# Reshaping a nanobody against a Brevibacterium DUF6968 protein

Target, a DUF6968 family protein from Brevibacterium aurantiacum: MFTHIFYSHFHGASVRVSMDRPQQQHDGDYYCTVNIQCAKAEVDTSMNAYGVDPFQAIEAAVTIARAQMKHMDPELIVS

Starting nanobody: QVQLQESGGGLVQAGGSLRLSCAASGTSLSRSMSGWYRQAPGKEREFVATIWNDGSTNYADSVKGRFTISRDNAKNTVYLQMNSLKPEDTAVYYCAVLDLYRGVNTYWGQGTQVTVSS

Here is the predicted structure of the unmutated complex.
Amino acid sequence: MFTHIFYSHFHGASVRVSMDRPQQQHDGDYYCTVNIQCAKAEVDTSMNAYGVDPFQAIEAAVTIARAQMKHMDPELIVS
Amino acid sequence: QVQLQESGGGLVQAGGSLRLSCAASGTSLSRSMSGWYRQAPGKEREFVATIWNDGSTNYADSVKGRFTISRDNAKNTVYLQMNSLKPEDTAVYYCAVLDLYRGVNTYWGQGTQVTVSS
């Protein structure tokens, strides 16, 4: 599991972003689960990103994670 | 900046073995997902193998049991041991790295040619 923690000035609290290792589905495609947690903001959300291979699934997951980081702190610069 | 240098490609007879190496700089493979793709002439790029930052691995069905991915964190190098090579394994092999701390971009090596003769 990959984990990143940052401080959200918007919520005044630490936010935990996590991604699990890519896992294969029965159809051969891969998924990666992204989780966003901030106890003070009462956020605990999980989402799956998908791809035809593990790299594609992870690229999608990182894209989702960065969008969620921006949601948790709109002043955060993510590229 | 991230740089990836593949080596170990070459010409080999069917049934033979090769070991590919990808030395990384500007990123830590211990914090990354690393892997290998290949592309044969006239075909789309094909996933071969990955190793997650915790050491767990995934393989394409076409290479399971014949290829082994591994990583040496001290040397910041990822390897692909290719055994029981077949002519259909002929391709340019690319090292791929996604540094989980640096963002969405996958970094690619320049490729190393593997040619398997019958």
């Amino acid at each position: 599991m990959f984990t990143h923690i940052f401080y959200s000035h918007f919520h005044g609290a630490s936010v935990r972003v996590s991604m699990d290792r890519p896992q294969q589905q029965h159809d051969g495609d891969y998924y990666c689960t992204v989780n966003i947690q901030c106890a003070k903001a009462e956020v605990d959300t999980s989402m799956n990103a998908y791809g035809v291979d593990p790299f594609q699934a992870i690229e999608a997951a990182v894209t989702i994670a960065r969008a969620q980081m921006k949601h948790m702190d709109p002043e955060l610069i993510v590229s | 900046q991230v740089q990836l240098q593949e080596s170990g490609g070459g010409l080999v007879q069917a049934g033979g073995s090769l070991r590919l190496s990808c030395a990384a700089s500007g990123t830590s493979l211990s914090r990354s997902m690393s892997g290998w793709y290949r592309q044969a002439p006239g075909k789309e790029r094909e996933f071969v193998a990955t190793i997650w930052n915790d050491g767990s691995t995934n393989y394409a069905d076409s290479v399971k049991g014949r290829f082994t991915i591994s990583r040496d964190n001290a040397k910041n190098t990822v390897y692909l041991q290719m055994n029981s090579l077949k002519p259909e394994d002929t391709a340019v092999y690319y090292c791929a790295v996604l540094d989980l701390y640096r963002g969405v971009n996958t970094y690619w090596g320049q490729g190393t040619q593997v040619t398997v003769s019958s």

The site centers on a target helix bearing Pro54, Phe55, Ile58, Glu59 and Val62, flanked by Phe2 and a loop from Asp20 to Pro22. The nanobody meets it with all three CDR loops and framework residues Tyr37 and Phe47. Numbering is sequential along each chain, not by an antibody scheme.

All structures and outcomes here are model predictions, untested by experiment. Each mutant is built on the best design so far and compared with it. Changes are always in the binder.

## 1. Trp52Leu + Tyr101Gly + Thr106Leu

Trp52 in CDR2 rests against the target's 20–22 loop and Ile58. In CDR3, Tyr101 touches target Phe2, while Thr106 contacts Phe55 and hydrogen-bonds to Glu59. Do these changes compromise recognition?

Prediction: Yes, severely.

The model finds no reliable binding position. Removing two aromatic rings and a hydrogen-bonding hydroxyl probably costs too much, though their shares are unknown.

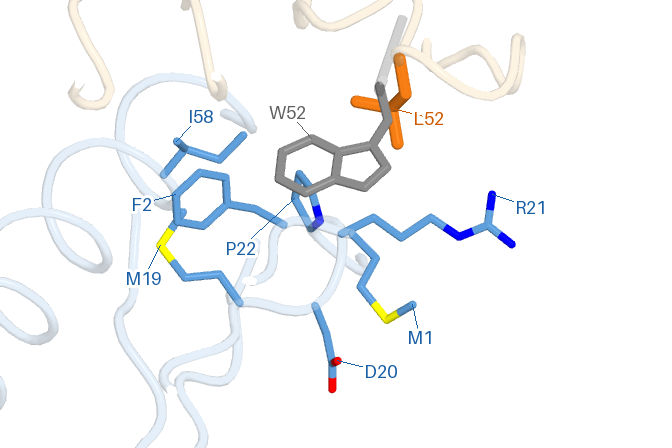
Trp52Leu near target Asp20, Arg21, Pro22 and Ile58, with the old side chain gray, the new orange and target residues blue. In every panel, a dashed line is a polar contact in that particular model; the text counts only contacts that most of the models share.

## 2. Ser34Leu + Asp54Pro + Gly103Ala

All three sit at the fringe: Ser34 by target Phe55, Asp54 by Met1 and Arg21, Gly103 by Val62 and Arg66. A colleague thinks this mutant binds more poorly. Does it?

Prediction: Yes, much more poorly.

No dependable pose emerges, which such faint contacts cannot explain. Adding proline or removing glycine may distort the loops.

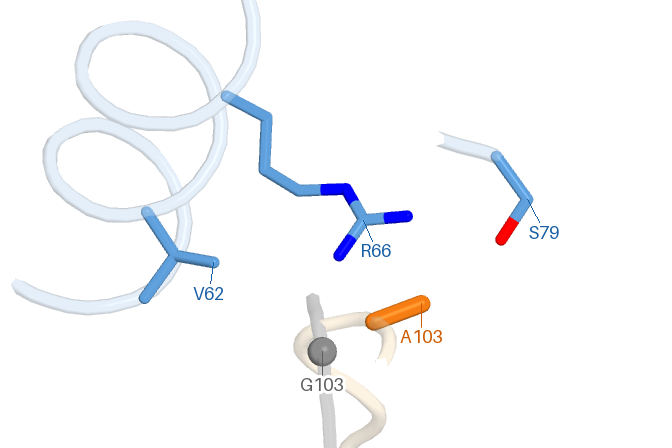
Gly103Ala, laid onto the earlier design's pose, near target Val62, Arg66 and Ser79.

## 3. Met33Tyr + Ser34Ala + Trp52Tyr

Met33 in CDR1 lies against target Pro22, Pro54, Phe55 and Ile58. Ser34 grazes Phe55, and Trp52 covers the 20–22 loop. What happens to binding?

Prediction: It erodes.

The binder's placement becomes uncertain. Tyrosine hydroxyls may be awkward to bury on this largely nonpolar patch.

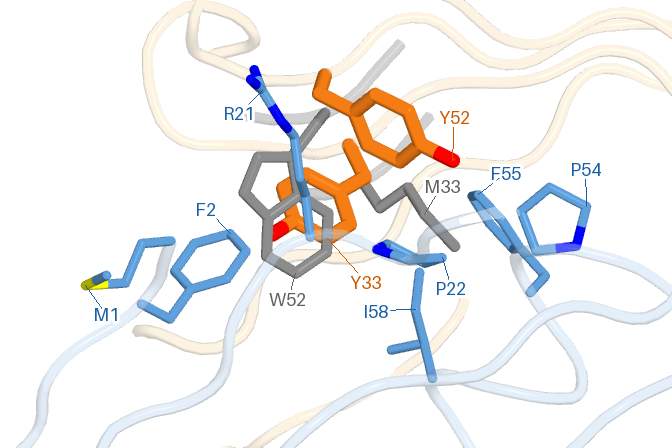
Met33Tyr and Trp52Tyr near target Arg21, Pro22, Phe55 and Ile58.

## 4. Asp54Phe + Val104Arg

Asp54 skims target Met1 and Arg21, while Val104 in CDR3 leans on Val62 and Thr63. Is binding compromised?

Prediction: Yes, badly.

There is no trustworthy pose to inspect. Plausibly, the mutant loses a favorable charge near target Arg21 and adds a repulsive one near Arg66.

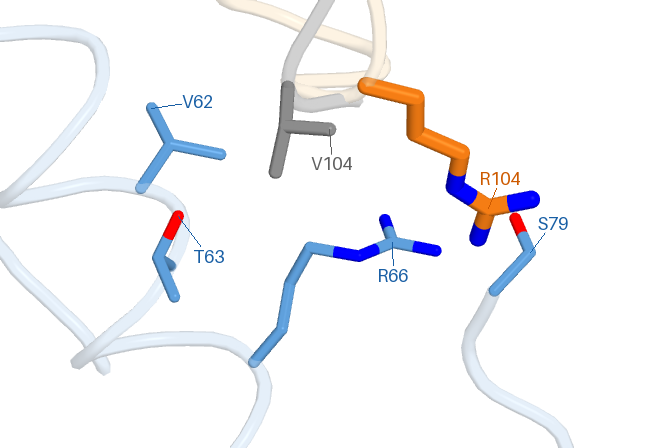
Val104Arg, laid onto the earlier design's pose, near target Val62, Thr63 and Arg66.

## 5. Met33Phe + Val104Asp

Met33 sits between the target's Pro22 and its helix, and Val104 touches Val62 and Thr63. How does this pair change affinity?

Prediction: It probably raises it, and both changes carry forward.

Phe33 keeps methionine's partners, while Asp104 makes no lasting contact. Binder Arg102 gains a backbone hydrogen bond to target Arg66, though binder Leu98 leaves Phe55 and Ile58. A rigid nonpolar ring may fill the patch better, and aspartate may suit nearby Arg66, but neither is tested alone.

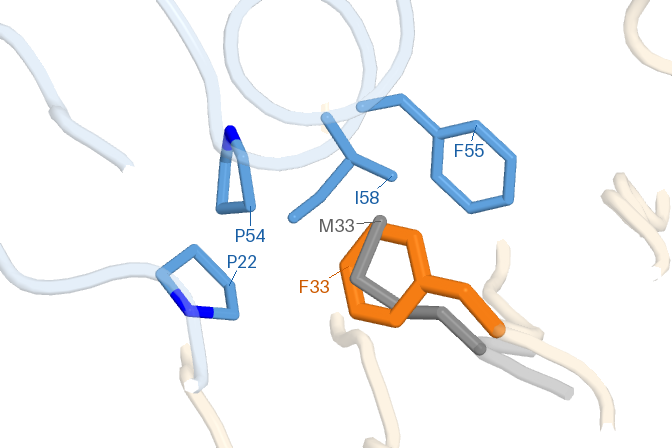
Met33Phe with target Pro22, Pro54, Phe55 and Ile58.

## 6. Ser34Asp + Ser56Thr + Thr106Glu

Ser34 and Ser56 only brush target Phe55 and Arg21, respectively. Thr106 hydrogen-bonds to target Glu59. Do these changes make a weaker binder?

Prediction: Yes, far weaker.

The model cannot settle on a pose. Glu106 would face the like charge of target Glu59, and Asp34 may be poorly tolerated near a nonpolar surface.

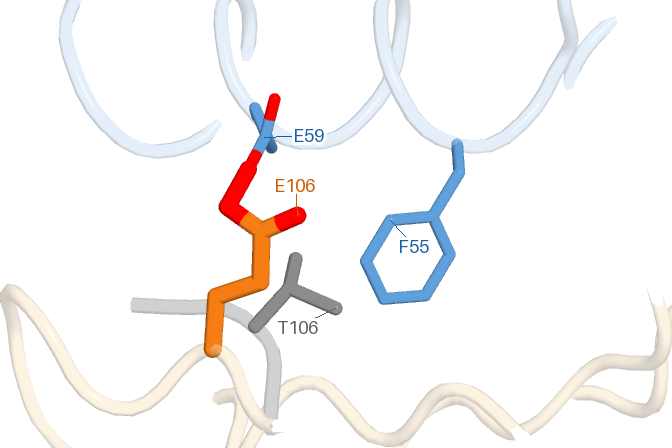
Thr106Glu beside target Phe55 and Glu59.

## 7. Asn58Phe

Asn58 in CDR2 hydrogen-bonds to the backbone of target Pro22 and touches Tyr30. Does phenylalanine here compromise recognition?

Prediction: No, recognition improves greatly, and Phe58 is kept.

The ring lies against target Arg21, Pro22 and Pro54. Binder Phe33 also shifts, trading target Pro22, Pro54 and Phe55 for Phe2, Met19 and Val62. This single change earns the credit, probably because aromatic faces pack well against prolines, outweighing the lost hydrogen bond.

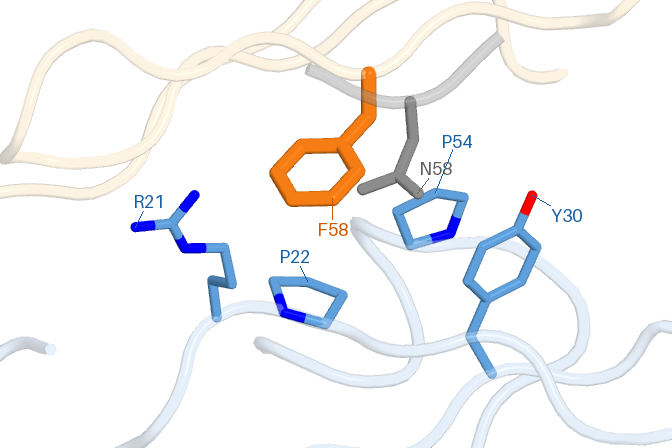
Asn58Phe among target Arg21, Pro22, Tyr30 and Pro54.

## 8. Asn53Ser + Leu98Thr + Leu100Phe

Asn53 touches target Phe2, and Leu98 spans Ile58, Glu59 and Val62. Leu100 nestles against target Phe2, His4 and Met69, its backbone bonded to Arg66. My colleague expects poorer binding. Is that so?

Prediction: No, binding is comparable, and the changes are set aside.

Phe100 reaches further, adding target Met19, Val62 and Ala65. But Thr98 retains only Val62, and Ser53 draws back from Phe2. Gains and losses may cancel.

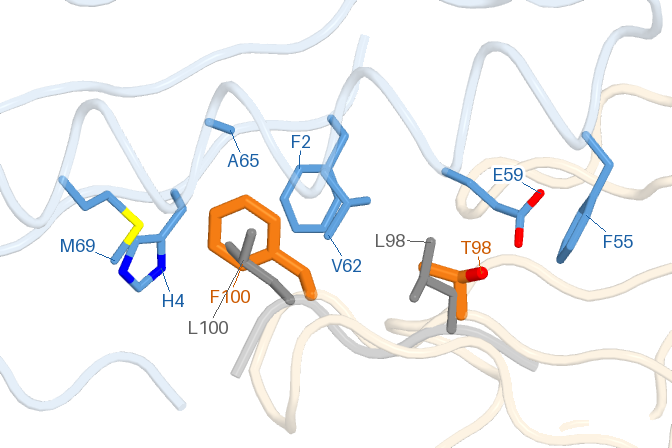
Leu100Phe and Leu98Thr near target Phe2, His4, Glu59, Val62 and Met69.

## 9. Trp52Leu + Phe58Asn + Thr106Leu

Trp52 now covers target Phe2, Met19 through Pro22, and Ile58. Phe58 lies on the prolines, and Thr106 bonds to Glu59. Briefly, how does binding respond?

Prediction: It erodes sharply.

Leu52 loses target Phe2, Met19 and Asp20, Asn58 keeps only Pro54, and Leu106 cannot hydrogen-bond to Glu59. Undoing Asn58Phe probably explains part of the drop, with the other losses compounding it.

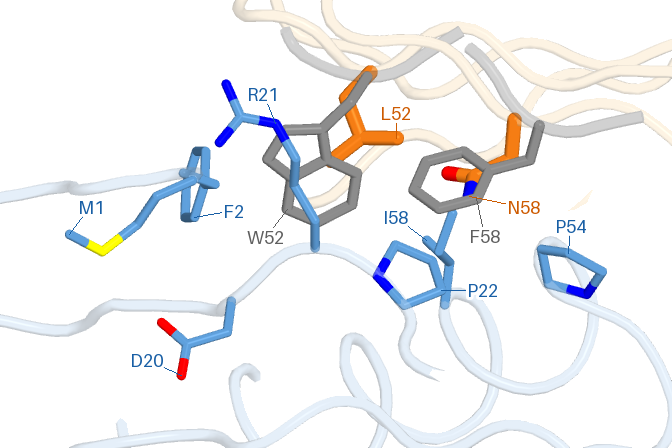
Trp52Leu and Phe58Asn near target Phe2, Arg21, Pro22 and Pro54.

## 10. Ala96Val + Leu100Gln

Ala96, at the base of CDR3, touches target Phe55. Leu100 sits against Phe2, His4 and Met69. Does this pair compromise binding?

Prediction: Yes, heavily.

Val96 still meets Phe55, but Gln100 holds only Phe2. The backbone bonds from binder positions 99 and 100 to target Arg66 vanish, as does a salt bridge from binder Asp54 to Arg21. A polar amide seems ill-suited to leucine's niche, though valine may contribute.

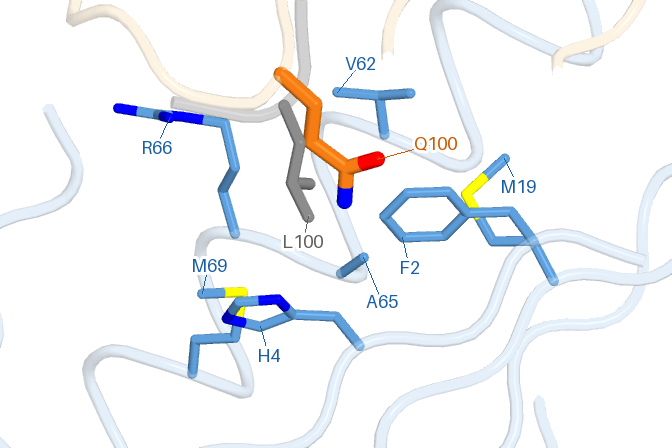
Leu100Gln near target Phe2, His4, Arg66 and Met69.

## 11. Thr50Val + Phe58Tyr + Leu100Asp

Thr50 in CDR2 contacts target Phe55, Phe58 covers the prolines, and Leu100 fills the niche by Met69. How does affinity change?

Prediction: It probably falls steeply.

No convincing pose remains. Burying a charge at position 100 is the likeliest cause, although the two subtler changes are not cleared.

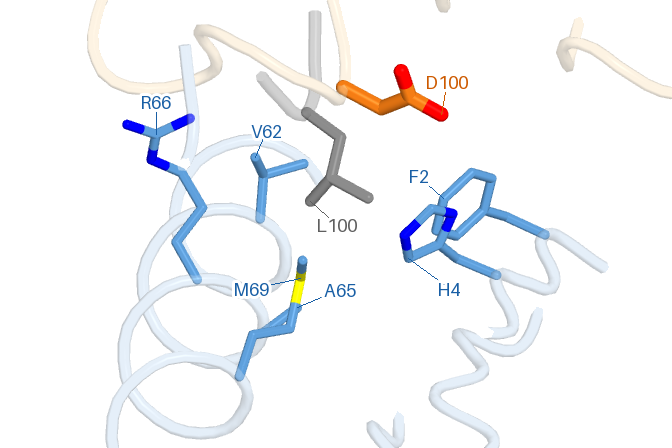
Leu100Asp near target Phe2, His4, Val62 and Met69.

## 12. Gly35Phe + Ser56His

Gly35 hardly reaches target Phe55, while Ser56 rests on Arg21. Do larger side chains here make a weaker binder?

Prediction: Yes, much weaker.

Phe35 reaches target Phe55 and Ile58, but binder Phe47 loses Phe55 and the salt bridge to Arg21 breaks. His56 makes only glancing contact. The new ring may crowd an already fitted surface.

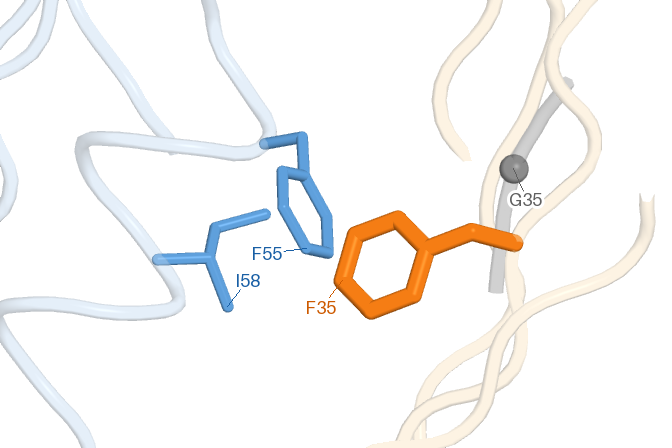
Gly35Phe beside target Phe55 and Ile58.

## 13. Ser34Ala

Ser34 in CDR1 lies just within reach of target Phe55. Does removing its hydroxyl compromise recognition?

Prediction: No, recognition is essentially unaffected, and serine stays for now.

Ala34 is equally peripheral, suggesting that the hydroxyl contributes little.

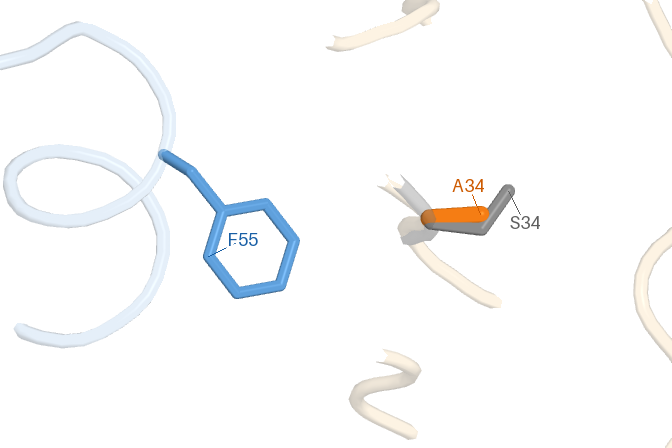
Ser34Ala near target Phe55.

## 14. Trp52Phe + Asp99Lys + Leu100Ile

Trp52 spans target Phe2 and the 20–22 loop. Asp99 and Leu100 bond to target Arg66 through their backbones, and Leu100 also touches Phe2, His4 and Met69. Is my colleague right to expect poorer binding?

Prediction: Yes, and by a wide margin.

Phe52 keeps tryptophan's partners and Lys99 keeps its backbone bond, but Ile100 retains only Phe2. Isoleucine's branching near the backbone may fit badly, and lysine may be repelled by Arg66.

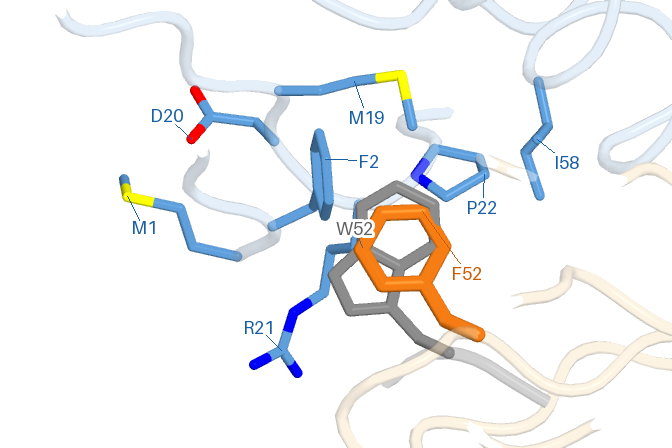
Trp52Phe among target Phe2, Met19, Arg21, Pro22 and Ile58.

## 15. Ser34Ala + Arg102Gly + Thr106Lys

Ser34 remains marginal, and Arg102 bonds to target Arg66 through its backbone. Thr106 touches target Phe55 and hydrogen-bonds to Glu59. In short, what happens to binding?

Prediction: It gets a boost, and all three changes carry forward.

Lys106 forms a salt bridge with target Glu59. Gly102 preserves the backbone bond while removing a positive charge near Arg66, and binder Asn105 gains a hydrogen bond to target Thr63. Since Ser34Ala alone is neutral, the gain probably comes from one or both CDR3 changes.

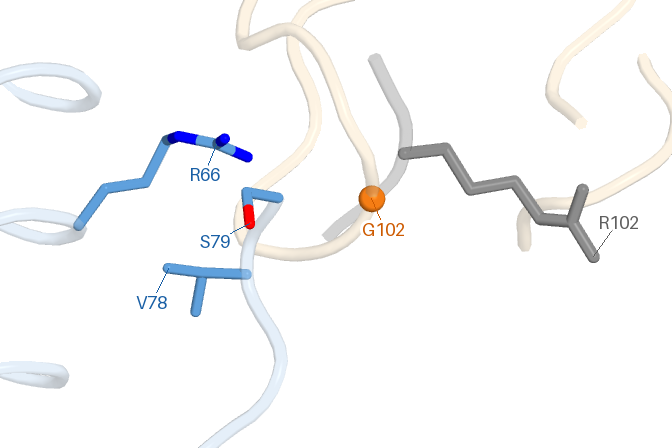
Arg102Gly near target Arg66, Val78 and Ser79.

## 16. Arg31Lys + Ser56Asn + Lys106Leu

Arg31 in CDR1 skims target Phe2 and His4, Ser56 now just grazes Arg21, and Lys106 pairs with Glu59. Is binding compromised?

Prediction: Yes, it is.

Lys31 stays peripheral and Asn56 settles on Arg21. Leu106 touches target Phe55 but gives up the salt bridge, and binder Asp104 loses a backbone bond to Arg66. Leaving Glu59 without its partner is the likeliest cost.

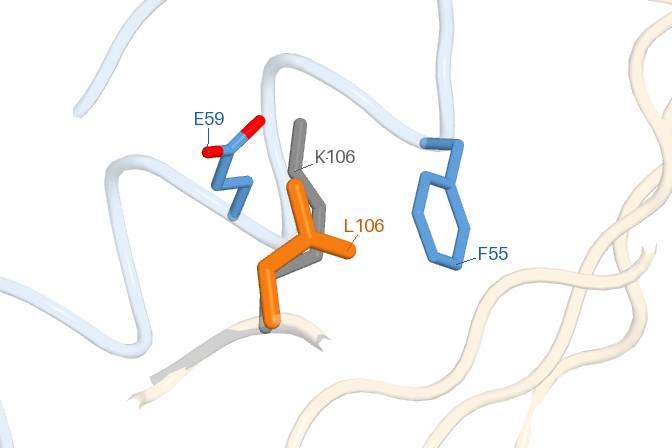
Lys106Leu beside target Phe55 and Glu59.

## 17. Thr50Phe + Asn53Trp

Thr50 touches target Phe55. Asn53 contacts target Phe2 and hydrogen-bonds to the Met1 backbone. How do two more rings change affinity?

Prediction: They probably lower it.

Phe50 adds target Ile58, while Trp53 keeps Phe2 but loses the hydrogen bond. That loss, or crowding around Phe55, may outweigh the extra packing.

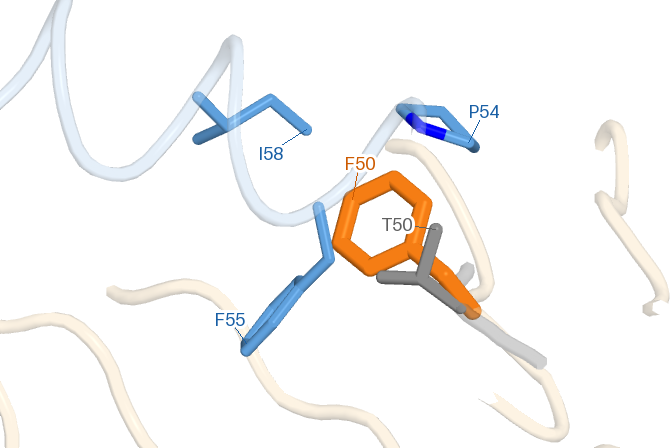
Thr50Phe near target Pro54, Phe55 and Ile58.

## What this target wants

The best design overall is mutant 15, carrying Met33Phe + Ser34Ala + Asn58Phe + Arg102Gly + Val104Asp + Thr106Lys. It has a confidently modelled interface and is predicted to bind far better than the start.

Final sequence: QVQLQESGGGLVQAGGSLRLSCAASGTSLSRSFAGWYRQAPGKEREFVATIWNDGSTFYADSVKGRFTISRDNAKNTVYLQMNSLKPEDTAVYYCAVLDLYGGDNKYWGQGTQVTVSS

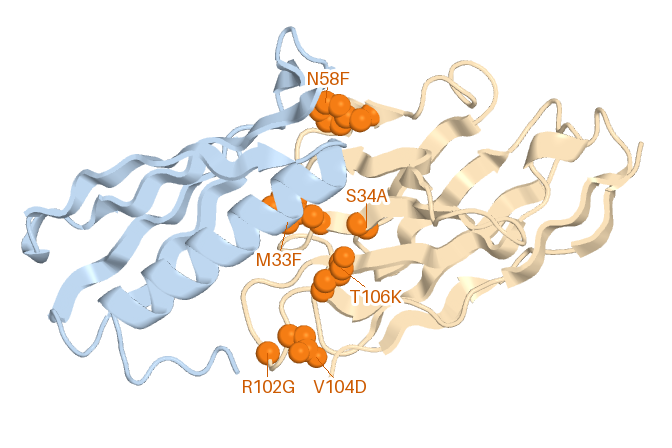
The final complex, target pale blue and binder pale orange, with side chains that differ from the start as orange spheres.

The predictions favor an aromatic core: binder Phe33 against target Phe2, Met19, Ile58 and Val62, Trp52 along the 20–22 loop, and Phe58 on Pro22 and Pro54. Phe58 has the clearest support, being tested alone. Around target Phe55, they favor keeping binder Tyr37, Phe47 and Leu98, with small residues at 35, 50 and 96.

In CDR3, they favor leucine, or perhaps phenylalanine, at 100, backbone hydrogen bonds to target Arg66, and lysine at 106 opposite Glu59. At the rim, binder Asn53 bonds to target Met1, and binder Asp54 pairs with Arg21.

They disfavor polar residues or isoleucine at 100, leucine or glutamate at 106, shrinking Trp52, added positive charge near target Arg66, and extra bulk beside Phe55. These warnings come from combined changes, so each remains an inference.